User: The target is an ABM domain-containing protein: MALKLIAEDFIQPDCIDSVLPLYQELVEKTRTEAGCIAYDLYHDHKQIGHFVFIEEWVDRSALERHVQSEHFQRLVPQIDQYQTQAGRFTHLHGFETLLPNKEDQ

The starting design is a 90-residue minibinder: SEEERLRQIDADVAFMRRVINYLVFLAEYEDREAAIRNAAGEAVEVPDEVSLIFHYRGVPFRLTLAKGQVFDEADMQAALASFRRLAEAQ

The predicted pose of the binder on its target:
Amino acid sequence: MALKLIAEDFIQPDCIDSVLPLYQELVEKTRTEAGCIAYDLYHDHKQIGHFVFIEEWVDRSALERHVQSEHFQRLVPQIDQYQTQAGRFTHLHGFETLLPNKEDQ
Amino acid sequence: SEEERLRQIDADVAFMRRVINYLVFLAEYEDREAAIRNAAGEAVEVPDEVSLIFHYRGVPFRLTLAKGQVFDEADMQAALASFRRLAEAQ
């Protein structure tokens, strides 16, 4: 079963220029990982410094390999020094897997 | 310098909080998915444990969560303190 999650970062607004190259490398390298279905980064246009990752991984092993990867372990701590608060995680899964044939009506 | 080293350790502890959050989400996700599918009549196997090994400067740091474990902030602080001791020993 694929894993879906939202990870949110809160970056000091005056440090955004410093963090962008780190995010760029993180996204590019993460997208090459086996088992990475999606790794997409968005900037919240109404909250400066609020960045949102929308991630999808083929299974648990893929996500475990991601957090142990060279690029994650090198880049994420550098990004974290610019954060104003701890990041937030929201995991997701498809609701339809819970309610087989509810749409029969 | 020692000041730079201590700042790096603080950053590494903050990074490890993110790693532990991933592990906790993995455990919760798998337990929740299995419970839902088993209630729907599927015989889904659930791992007894979810483990993450984080290699810090070549030294493994392991965090293991049992199936159904409730991981609270006290558990988080204990794990981070353990990681800080490992990082300081480097």

How does it sit?

Model: All structures and binding outcomes here are computed predictions, not measurements. The binder's first helix lies across the target's strands and helices, while its first strand runs beside target Q68 and Q73. Each variant is compared with the incumbent, the best design so far.

User: Binder R18 forms salt bridges with target D9 and D80 and touches V76; binder F54 meets target Q73. Say we combine R18→A and F54→Y. Gain, loss, or no real change?

Model: A large predicted loss, with no reliable placement of the binder. Losing the salt bridges is a plausible cause, but the two mutations are not separated.

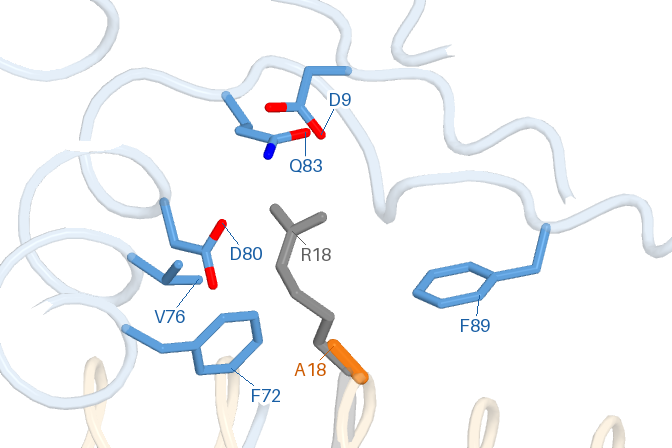
R18→A overlaid on the earlier pose near target D9, V76 and D80, with the old side chain gray, the new orange and target residues blue. Each close-up shows one of several predicted models, with close polar atoms joined by dashes; the text counts only contacts that most of the models share.

User: Binder A11, in the first helix, has no stable contact. Is A11→K predicted to bind more strongly?

Model: No, it is predicted to bind more weakly. The pose becomes uncertain, so contacts cannot say why.

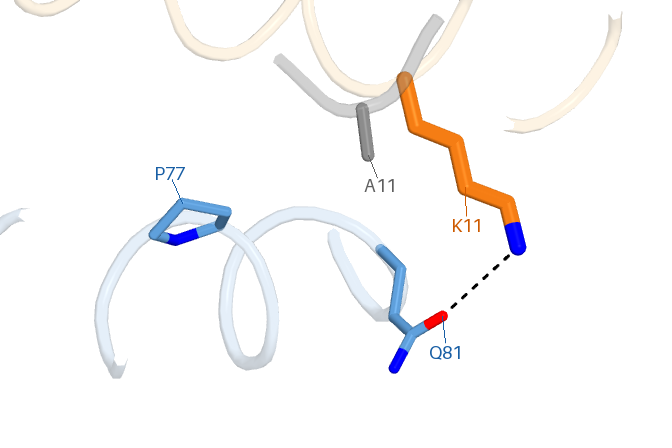
A11→K near target P77 and Q81.

User: Further along, binder Y29 touches target L3 and H91 and hydrogen-bonds to the A2 backbone. Any benefit from Y29→E?

Model: Yes, a large predicted benefit, making this the incumbent. E29 rests against target L3 and R60 and hydrogen-bonds to H93, while binder E33 gains a salt bridge to target R60. A smaller, acidic side chain probably suits this basic neighborhood.

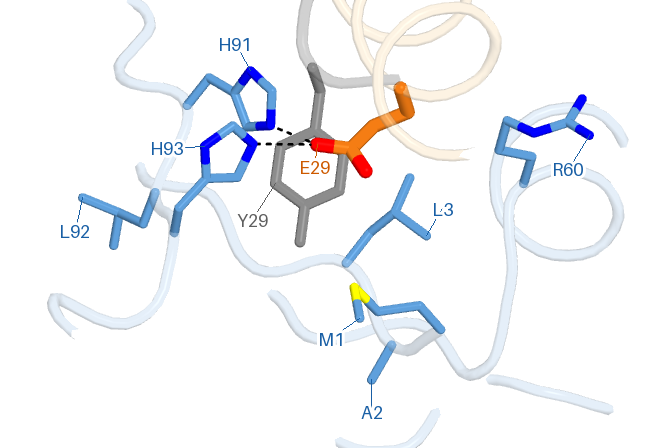
Y29→E among target A2, L3, R60, H91 and H93.

User: On the strand, binder S51 grazes target E64. Should S51→K bind worse than the incumbent?

Model: Yes, it is expected to bind worse. Lysine finds no lasting partner despite the nearby acid. Binder L52 loses target E64, V67 and Q68, suggesting that the strand shifts, though binder F54 picks up the latter two.

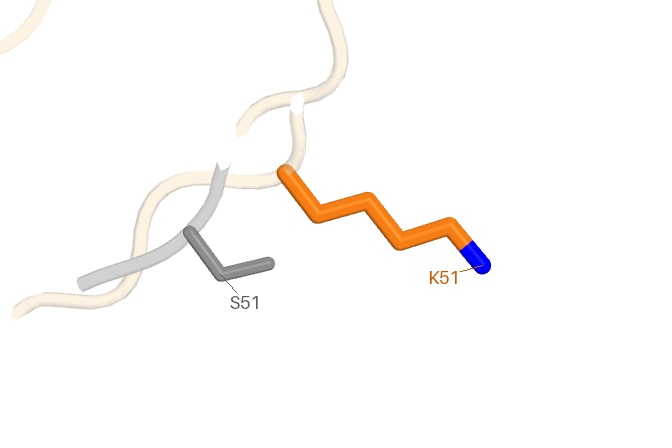
S51→K, with the old binder overlaid on the new pose and no target residue close enough to show.

User: Binder R32 touches and hydrogen-bonds to target H93; binder I53 makes backbone hydrogen bonds with target Q68 and Q73. Do R32→H and I53→H together compromise binding?

Model: Yes, they compromise predicted binding. H32 preserves the contacts with target H93, but H53 loses the bond to target Q73. That may matter, though neither mutation is isolated.

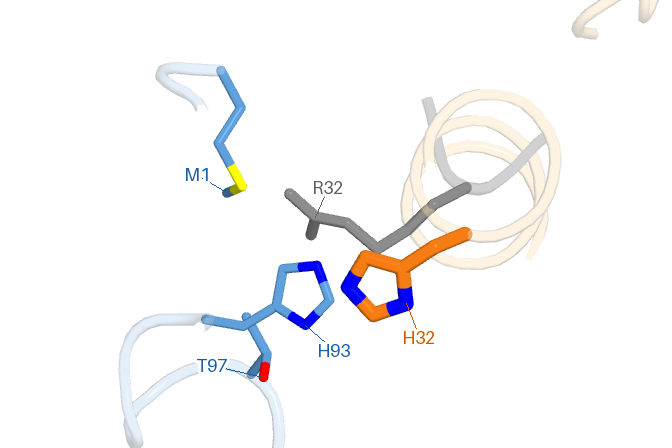
R32→H near target M1, H93 and T97.

User: Binder F15 nestles against target F72, V76 and P77. Does F15→N, with R32→W beside target H93, weaken the interaction?

Model: Yes, the modelled interaction weakens sharply, leaving no dependable pose. Small, polar asparagine would cover that hydrophobic patch poorly, but the tryptophan could also contribute.

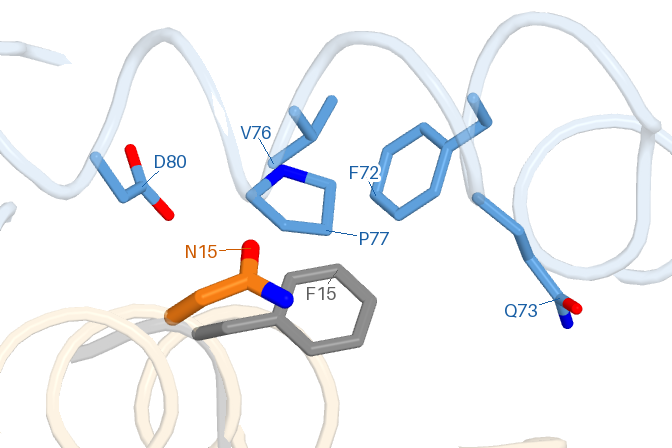
F15→N facing target F72, V76 and P77.

User: Binder R17 leans from the helix onto target loop residue A86. Gain, loss, or no real change with R17→Q?

Model: A large predicted loss. Glutamine only brushes A86, binder E28 loses its hydrogen bond to target H91, and binder L52 loses some packing. Arginine's reach may help seat the binder.

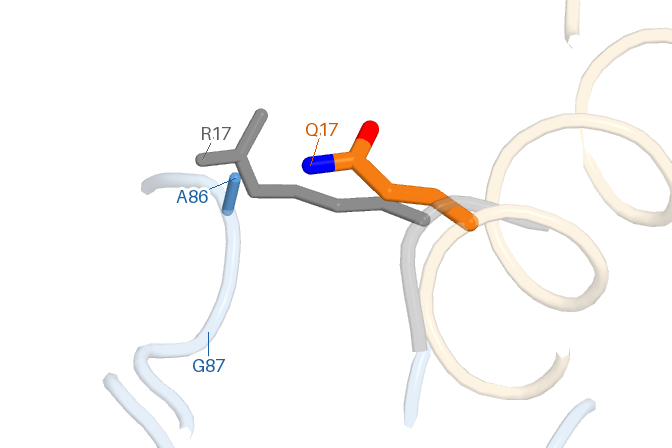
R17→Q beside target A86 and G87.

User: Binder I53 has those backbone bonds to target Q68 and Q73. Does I53→L bind more strongly?

Model: No, the prediction is weaker binding. Only the Q68 bond survives, and binder E33 loses its bridge to target R60. Beta-branched isoleucine may hold the strand's shape better.

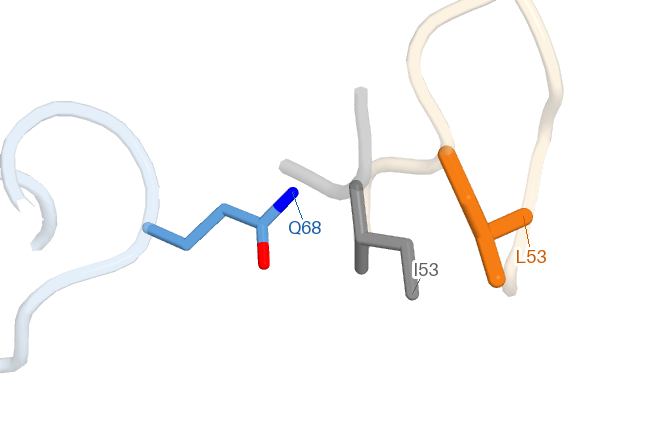
I53→L beside target Q68.

User: Binder F54 now only skims target Q73. Any benefit from F54→Y alone?

Model: Yes, a large computed benefit, and it becomes the incumbent. Y54 packs against target V67, Q68 and Q73, hydrogen-bonding to Q73 and the V67 backbone. Binder Y56 also gains target Q73 and P77. The added hydroxyl probably anchors the strand, which casts suspicion on R18→A in the earlier pair.

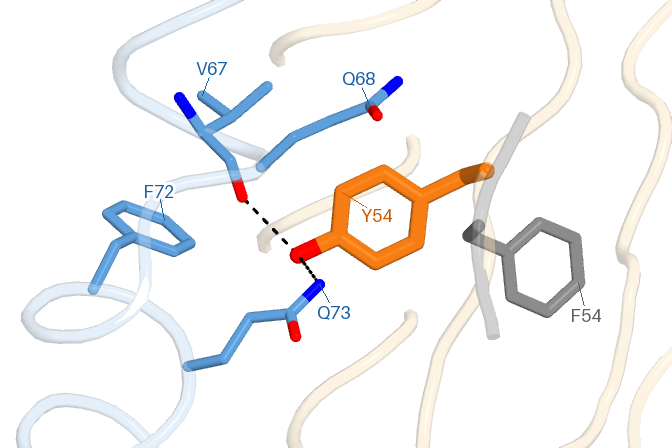
F54→Y near target V67, Q68 and Q73, with the old binder overlaid on the new pose.

User: In the helix, binder F25 contacts target L3, L5, L63, F89 and H91. Should F25→L bind worse?

Model: Yes, far worse by prediction. Leucine keeps target L5, F89 and H91 but loses L3 and L63, apparently underfilling this largely hydrophobic pocket.

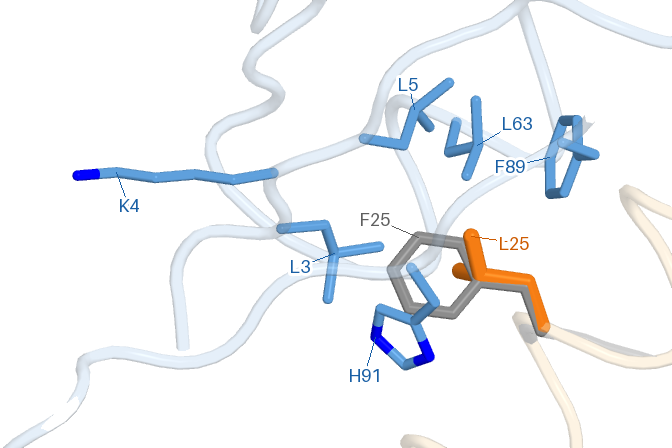
F25→L among target L3, L5, L63, F89 and H91.

User: Binder A11 lacks a steady partner in this incumbent. Does A11→K compromise binding here?

Model: Yes, predicted binding falls steeply. Lysine reaches target Q81, but binder R17, Y22 and E29 lose packing against target A86, E55 and R60, respectively. The long side chain may nudge the helix out of position.

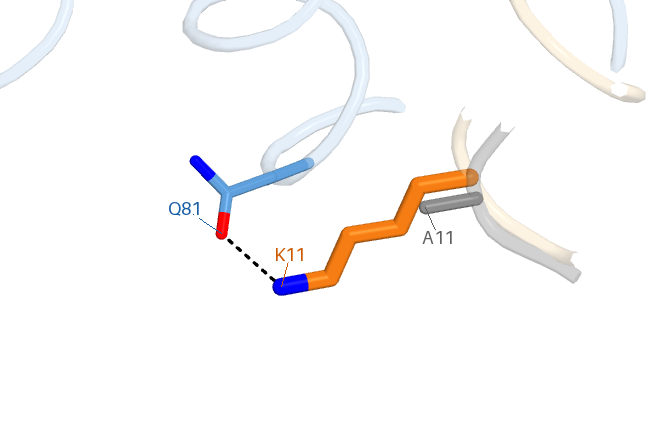
A11→K beside target Q81.

User: Also in the helix, binder A14 grazes target D80, and binder D31 has no regular contact. Do A14→V and D31→L weaken the interaction?

Model: No, the modelled interaction tightens, and both join the incumbent. V14 lightly touches target D80 and Q81, while L31 finds no stable partner. These contacts explain little, and neither mutation can be credited alone.

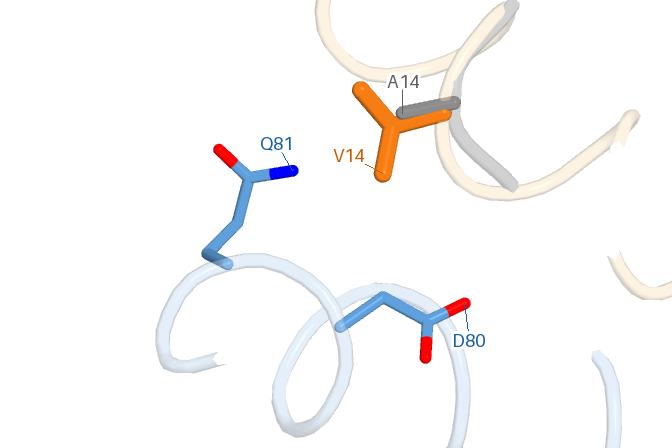
A14→V near target D80 and Q81.

User: Binder E30 lies against target R60 and forms a salt bridge with it. Say we introduce E30→Q. Gain, loss, or no real change?

Model: No real change is predicted, so the incumbent stays. Glutamine keeps the packing without the bridge, suggesting this charge is dispensable.

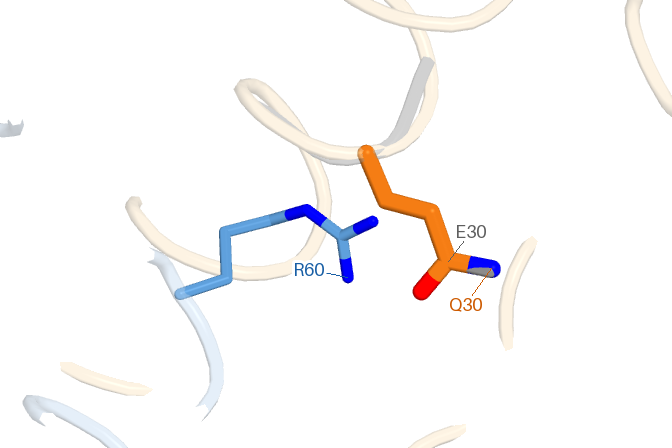
E30→Q beside target R60.

User: At that same contact with target R60, is E30→Y predicted to bind more strongly?

Model: No, it appears comparable, and E30 remains. Tyrosine also rests against R60, whose charge may already be balanced by binder E29 and E33.

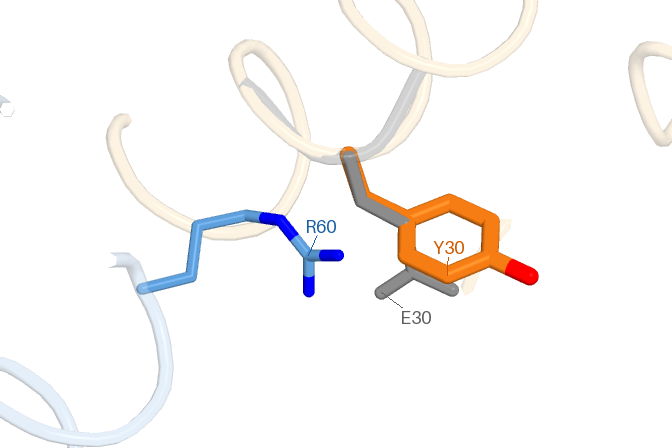
E30→Y beside target R60.

User: Binder F25 currently touches target L3, L5, L63 and H91. Any benefit from F25→Y?

Model: No predicted benefit or harm, so F25 stays. Tyrosine retains those contacts, adding target F89 and a hydrogen bond to the K4 backbone. That bond may merely repay the cost of removing the hydroxyl from water.

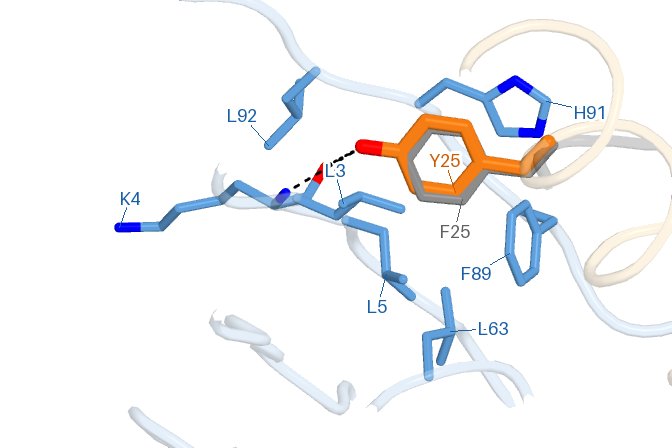
F25→Y among target L3, K4, L5, L63, F89 and H91.

User: Binder R18 still bridges target D9 and D80, and binder R32 touches target H93. Should R18→Y with R32→W bind worse?

Model: Yes, it is expected to bind far worse, and no trustworthy pose emerges. Tyrosine cannot replace the salt bridges, although R32→W again clouds the attribution.

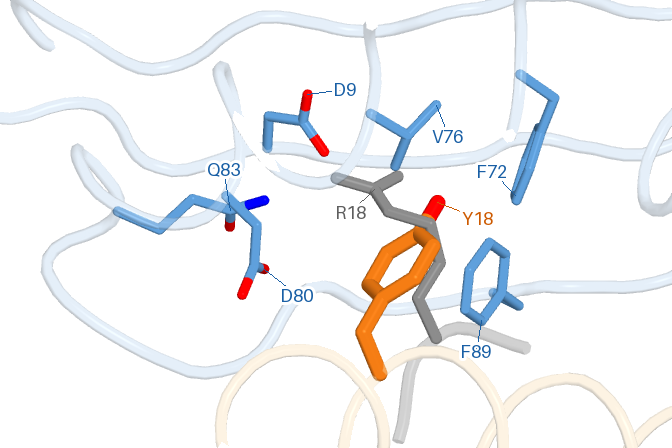
R18→Y near target D9, V76 and D80.

User: Which design is best overall?

Model: The one carrying A14→V, Y29→E, D31→L and F54→Y, predicted to bind far better than the start, with a confidently modelled interface: SEEERLRQIDADVVFMRRVINYLVFLAEEELREAAIRNAAGEAVEVPDEVSLIYHYRGVPFRLTLAKGQVFDEADMQAALASFRRLAEAQ

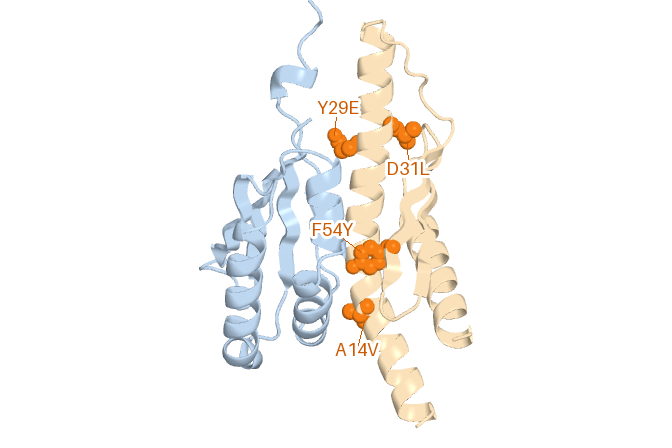
The final complex, with the target pale blue, the binder pale orange and mutated side chains as orange spheres.

User: What does this target want from a binder?

Model: The predictions favor a helix with a hydrophobic face: binder F15 against target F72, V76 and P77, binder Y22 and L26 around target L63, and phenylalanine or tyrosine at binder position 25. Polar contacts accompany it, with binder Y22 bonding to target E55, binder R18 pairing with target D9 and D80, and binder R17 reaching target A86. Support for F15 and R18 comes from paired mutations, and for Y22 and L26 from contacts alone.

The clearest predicted gains come from glutamate at binder position 29, near target R60 and H93, and tyrosine at 54, bonding to target V67 and Q73. Binder position 30 accepts glutamate, glutamine or tyrosine. The predictions disfavor lysine at 11 or 51, glutamine at 17, and leucine at 25 or 53.